# Recognition of a Clostridioides difficile oxidoreductase by a nanobody

The target is an SDR family NAD(P)-dependent oxidoreductase from Clostridioides difficile.

Target sequence: MRKVALVVGGGRSLGEYLSKHLAKVGYNVAIADLNEDNAKKVAEEIKTEFGCKSVGYGCNAIDERQVISTVKAIENDFDRIDLLVYNAGVAVSNKLTDFGY

Starting nanobody, numbered sequentially: QVQLQESGGGLVQAGGSLRLSCKASGITVDDYLVTWYRQAPGKERELVALIRDEISKTTVDSVKGRFTISRDNVQNTVYLEMNNLKPEDTAVYYCNAYDPEDNDDYWGQGTQVTVSS

The predicted pose of the binder on its target:
Amino acid sequence: MRKVALVVGGGRSLGEYLSKHLAKVGYNVAIADLNEDNAKKVAEEIKTEFGCKSVGYGCNAIDERQVISTVKAIENDFDRIDLLVYNAGVAVSNKLTDFGY
Amino acid sequence: QVQLQESGGGLVQAGGSLRLSCKASGITVDDYLVTWYRQAPGKERELVALIRDEISKTTVDSVKGRFTISRDNVQNTVYLEMNNLKPEDTAVYYCNAYDPEDNDDYWGQGTQVTVSS
Repeated sequence: MRKVALVVGGGRSLGEYLSKHLAKVGYNVAIADLNEDNAKKVAEEIKTEFGCKSVGYGCNAIDERQVISTVKAIENDFDRIDLLVYNAGVAVSNKLTDFGY
Repeated sequence: QVQLQESGGGLVQAGGSLRLSCKASGITVDDYLVTWYRQAPGKERELVALIRDEISKTTVDSVKGRFTISRDNVQNTVYLEMNNLKPEDTAVYYCNAYDPEDNDDYWGQGTQVTVSS
């Protein structure tokens, strides 16, 4: 079963680079970004270029309710989260409580 | 020809320190996302640290405060400074350089780190 990475801010700049790198090294990639259109665009590029599962989500990462809702949607779509990348930080978590609201 | 060469691994007692080097030739590390991974026997390879520049760098939570990633553009080398080493840090450590424009990446051959209790 392919590992799943969530990249917060993954629709732009360093986050886009990391999302594509993680796809290349064998992750399915969930992309959360304040700009939903950017997140979806990067996810489509990943699917086309790497042939793996990728889905983009609009999410304001400082809004706890949006973060919780987004993580639940990702778990529904991917069944797992093995790696979390956010704001140049990286965490390994399989529970929402590990994010430290 | 592009080559990444890791060095600096070895055997160390718990609590000790090592500095790993990833020296590049054929590319300029400044232009790449450079990532350290590690793989313990019987386990999948896992991300440890990454650097794109002095602002965009970090380590995974399990090694935060103990490991530091840095880059020396003059030596064309990325370093992983490992302090307060623990037996669970025992693994082969690999560096990767990724260029999203070419959608190509390069891997080193790895360097063994063994931490005895």

All structures and binding effects here are computed rather than measured, and may be mistaken.

## CDR3 and the neighbouring loops

After Y98P and D105A, the binder likely binds far more loosely. In the parent sequence, CDR3 residue Y98 lies against the target's helical K20, H21 and K24, and D105 also meets K24. The mutant, which cannot be placed reliably, gives up both an aromatic ring and a negative charge, and either could matter.

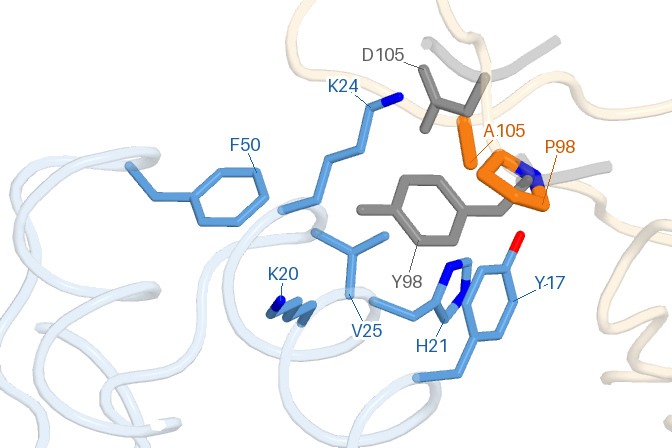
Y98P and D105A near target K20, H21 and K24, with old side chains gray, new ones orange and target residues blue. Each close-up shows one of several predicted models, with close polar atoms joined by dashes; the description keeps to bonds found in a majority of the models.

The L33F and T58M mutant is predicted to lose affinity. L33 in CDR1 touches target L18 and H21, while T58 in CDR2 rests on the strand residues G89 and V90. Both replacements are larger, so crowding may explain the uncertain pose.

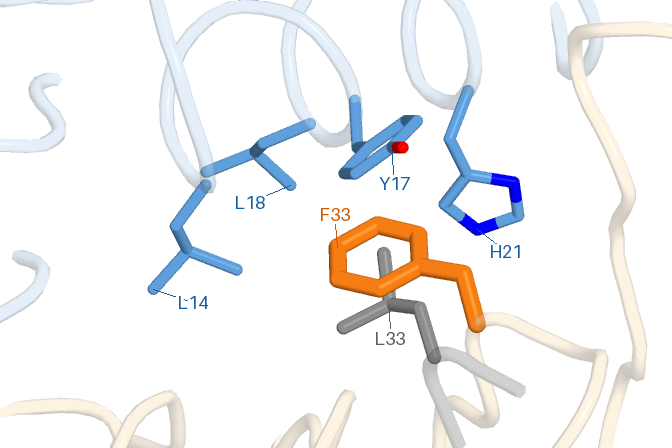
L33F with target L14, Y17, L18 and H21.

Upon D105N alone, the modelled complex forms much less readily. Asparagine keeps the size of aspartate but drops its charge, and no dependable pose remains. Attraction to the target's K24 may therefore matter, although the parent shows simple contact there rather than a salt bridge.

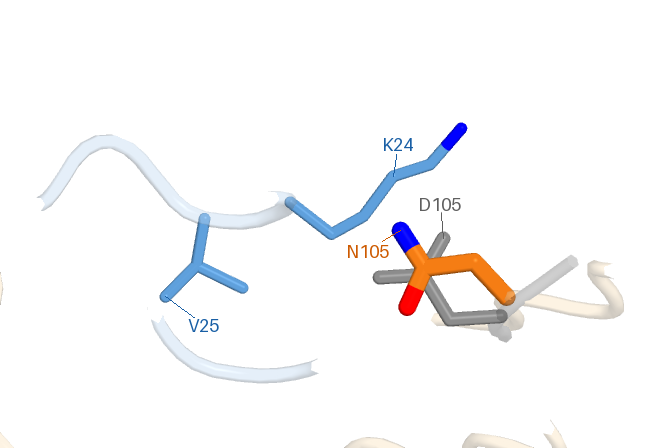
D105N beside target K24 and V25.

For K57T, the forecast is worse binding. K57 in CDR2 only grazes target A88, and the mutant's placement is unclear. So marginal a contact does not explain the loss.

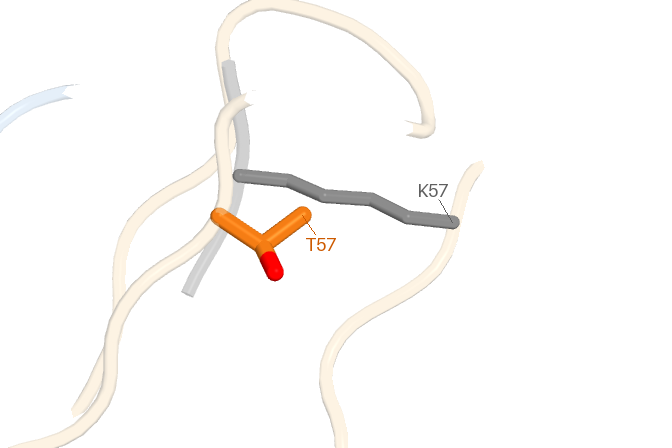
K57T, with no target residue close enough to draw.

## The surface around target L18 and H21

Predicted binding after L50Y moves sharply downward from the parent sequence. L50 in CDR2 makes a leucine-to-leucine contact with target L18. Tyrosine brings a rigid ring and a polar hydroxyl that this hydrophobic spot may not accommodate, and the mutant finds no convincing fit.

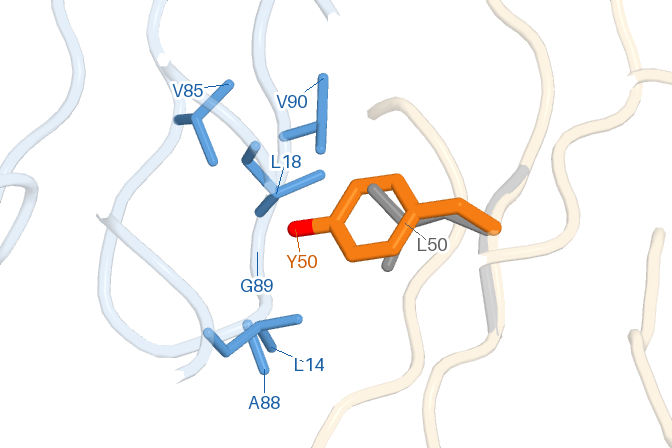
L50Y laid onto the parent's pose, near target L14, L18 and V90.

Y98E is a large predicted regression. A carboxylate might seem a natural partner for target K20 and K24, yet no trustworthy pose emerges. The ring probably offers a broad surface to H21 and the lysines' hydrocarbon stems that glutamate cannot replace.

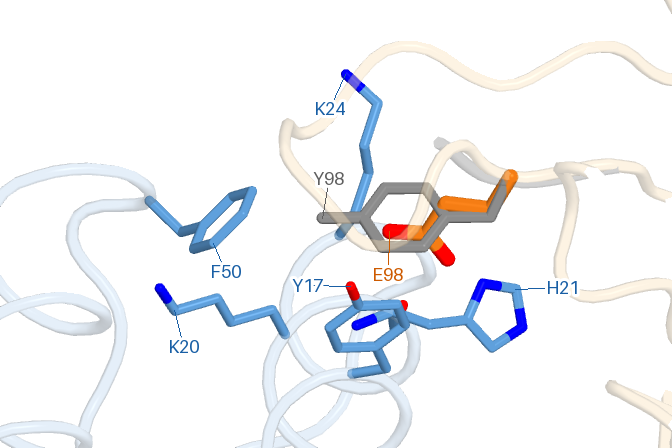
Y98E laid onto the parent's pose, near target K20, H21 and K24.

With L33W, the binder likely binds much more weakly. Tryptophan is far bulkier than the leucine that fits against target L18 and H21, and the binding mode becomes uncertain. Together with the mutant containing L33F, this suggests limited room.

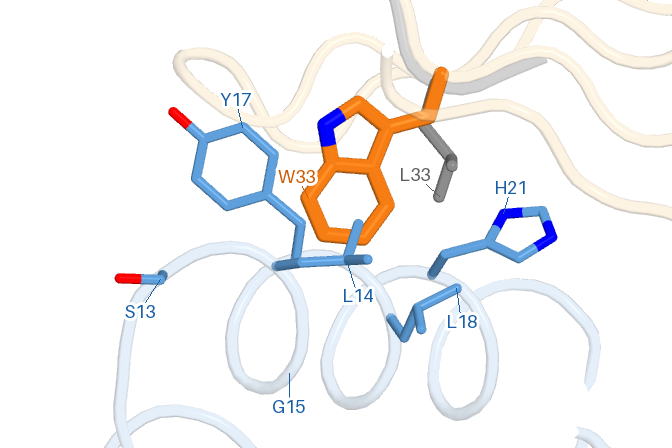
L33W laid onto the parent's pose, near target Y17, L18 and H21.

The T35D and Y98W mutant is expected to lose much of its affinity. T35 in CDR1 only brushes target H21, which Y98 contacts directly. A new charge and a larger ring thus arrive beside the same histidine, and either could account for the poorly defined complex.

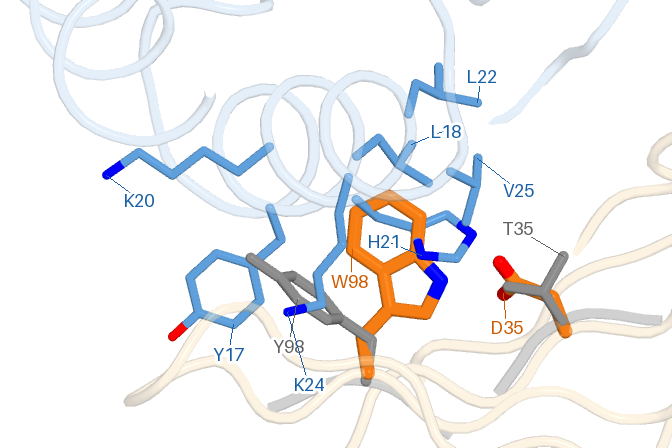
Y98W and T35D laid onto the parent's pose, near target K20, H21 and K24.

## The patch around target K24 and F50

Upon N103L and D105N, the complex is predicted to form far less readily. N103 in CDR3 touches target F50 and makes a backbone hydrogen bond with K24. The mutant has no settled pose, but D105N alone already causes a large predicted loss, so leucine cannot be judged here.

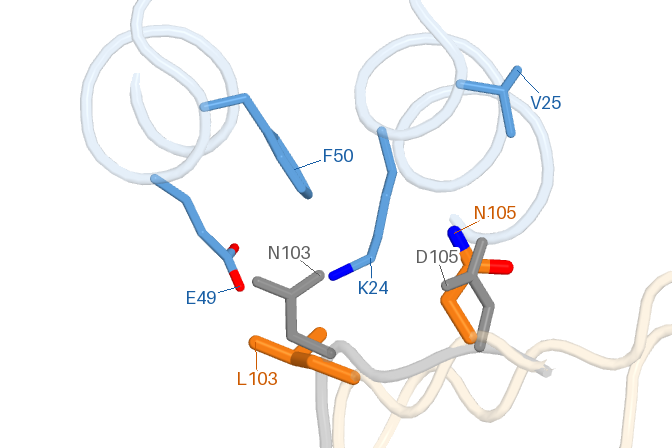
N103L and D105N laid onto the parent's pose, near target K24, E49 and F50.

The outlook for N103S and D105Q is much worse binding. Serine has less reach toward target F50, and glutamine again removes the charge beside K24. The mutant cannot be positioned with any certainty, and the two effects cannot be separated.

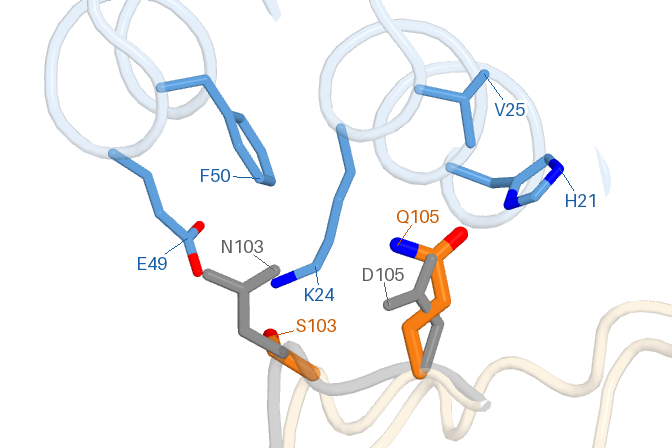
N103S and D105Q laid onto the parent's pose, near target K24, E49 and F50.

Computed binding after R52F and N103Y moves upward. In CDR2, R52 touches target L14, whereas F52 lies against Y17. Y103 retains the contact with F50 and the backbone hydrogen bond with K24, and extends to K20 and E49. Both rings plausibly bury more of the target's helical surface, though neither can be credited alone. This mutant becomes the parent sequence.

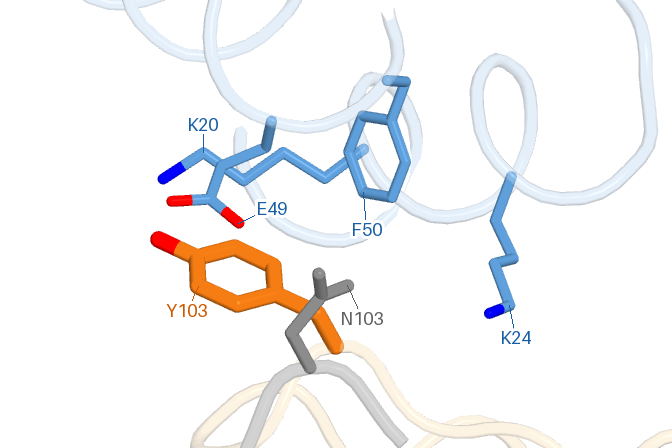
N103Y with target K20, K24, E49 and F50.

## The surface around target L14 and Y17

T59F with P100I is a predicted improvement on that parent. Position 59 in CDR2 has no persistent target contact before or after. I100 in CDR3 meets target Y17 as proline does, while Y103 loses touch with K20. The contacts do not explain the gain, although isoleucine may let the loop settle differently. Both substitutions join the parent sequence.

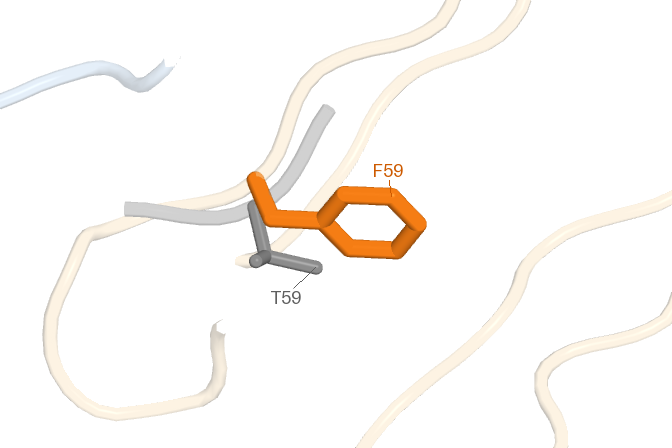
T59F, with no target residue close enough to draw.

After S56T and D105A, the binder likely holds the target far more loosely. S56 in CDR2 sits against target L14, where threonine adds a methyl group, and alanine removes the carboxylate beside K24. No reliable pose results. Every mutant replacing D105 has fared badly, so threonine need not be the cause.

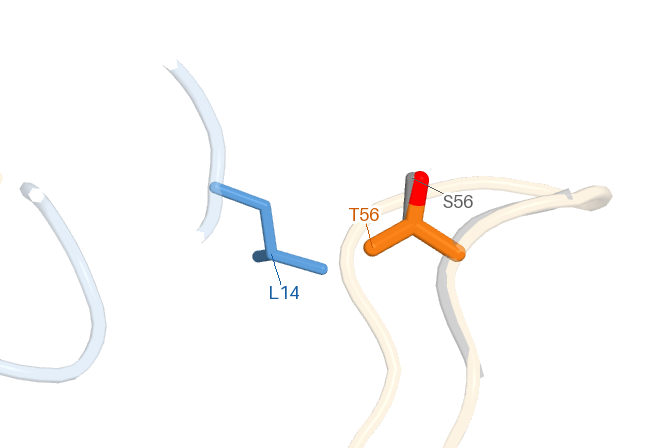
S56T laid onto the parent's pose, beside target L14.

The F59W and I100F mutant is predicted to lose affinity heavily. F59 has no lasting target contact in the parent, while I100 rests against Y17. Both side chains grow, and the pose becomes doubtful. Phenylalanine may crowd Y17, or tryptophan may disturb the nanobody itself.

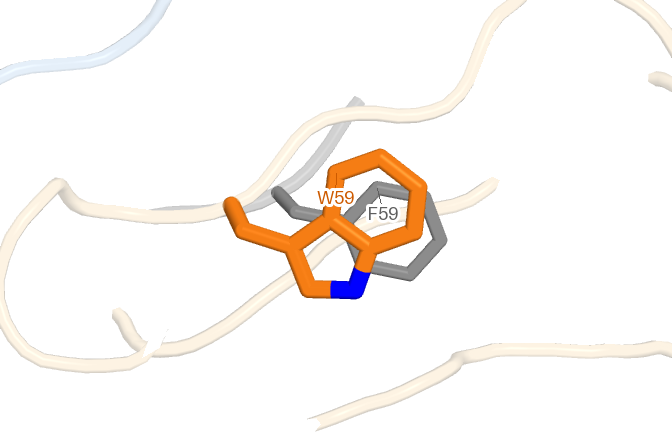
F59W, with no target residue close enough to draw.

## The helix face from target Y17 to K24

Upon L33R, the computed complex forms much less readily. In the current parent, L33 nestles among target Y17, L18 and H21. Arginine would put a long, charged side chain into this largely nonpolar site, and no credible pose is found. Like phenylalanine and tryptophan, it may simply be too large.

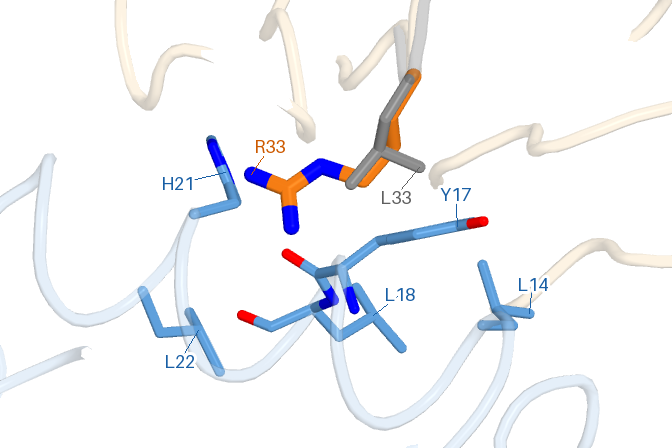
L33R laid onto the parent's pose, near target Y17, L18 and H21.

For Y98F, the prediction is better binding. F98 keeps the contacts with target K20, H21 and K24, while the binder's Y103 regains contact with K20 and forms a hydrogen bond to it. Removing the hydroxyl may free the lysine to make that bond. Set against proline, glutamate and tryptophan, this points to a six-membered aromatic ring as the useful feature. Y98F is carried forward.

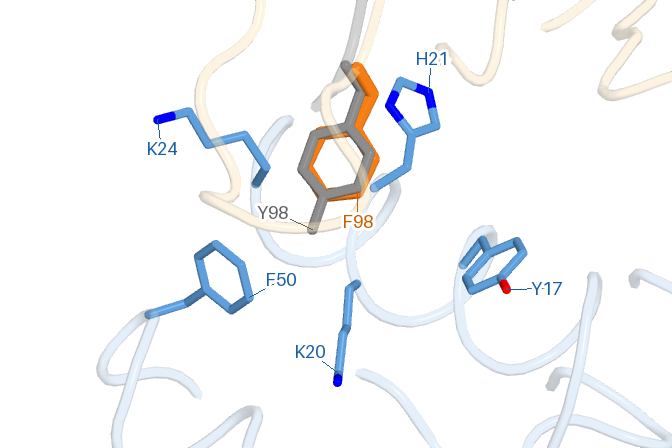
Y98F with target Y17, K20, H21, K24 and F50.

## The interface as a whole

The best design carries R52F, T59F, Y98F, P100I and N103Y. It is predicted to bind far better than the starting nanobody, with a confidently modelled interface.

Final sequence: QVQLQESGGGLVQAGGSLRLSCKASGITVDDYLVTWYRQAPGKERELVALIFDEISKTFVDSVKGRFTISRDNVQNTVYLEMNNLKPEDTAVYYCNAFDIEDYDDYWGQGTQVTVSS

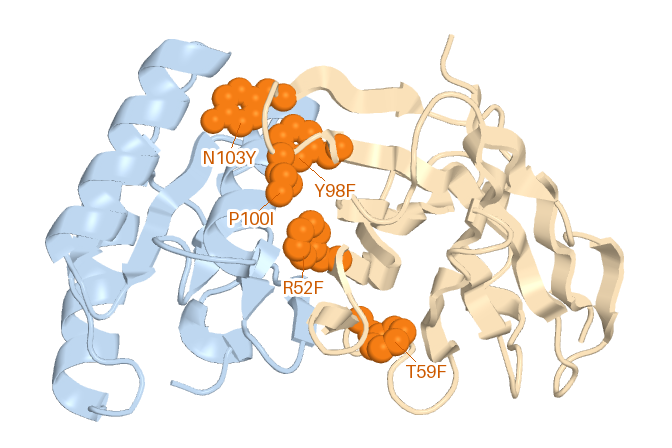
The final complex, with the target pale blue, the binder pale orange and side chains that differ from the start as orange spheres.

The predictions favor a binder that covers the target's helix from L14 to K24 with nonpolar side chains of well-matched size. That means leucine at binder positions 33 and 50 against target L18, phenylalanine at 98 against K20, H21 and K24, and aspartate at 105 beside K24. They also favor F52 and I100 against target Y17, and Y103 reaching K20, E49 and F50, although each of these arrives with a second substitution.

Polar contacts complete the modelled interface. Binder Y37 hydrogen-bonds to target H21, and E44 forms a salt bridge with K3. Binder T58, F59 and D61 hydrogen-bond to the target's backbone at G89 and V90, the last two through their own backbones. Y37, E44 and D61 are never varied, so their importance is untested.

The predictions argue against bulkier or charged residues at 33, tyrosine at 50, threonine at 57, glutamate at 98 and any loss of the charge at 105. Proline or tryptophan at 98, tryptophan at 59 and phenylalanine at 100 are also suspect, though each is tried only as part of a pair.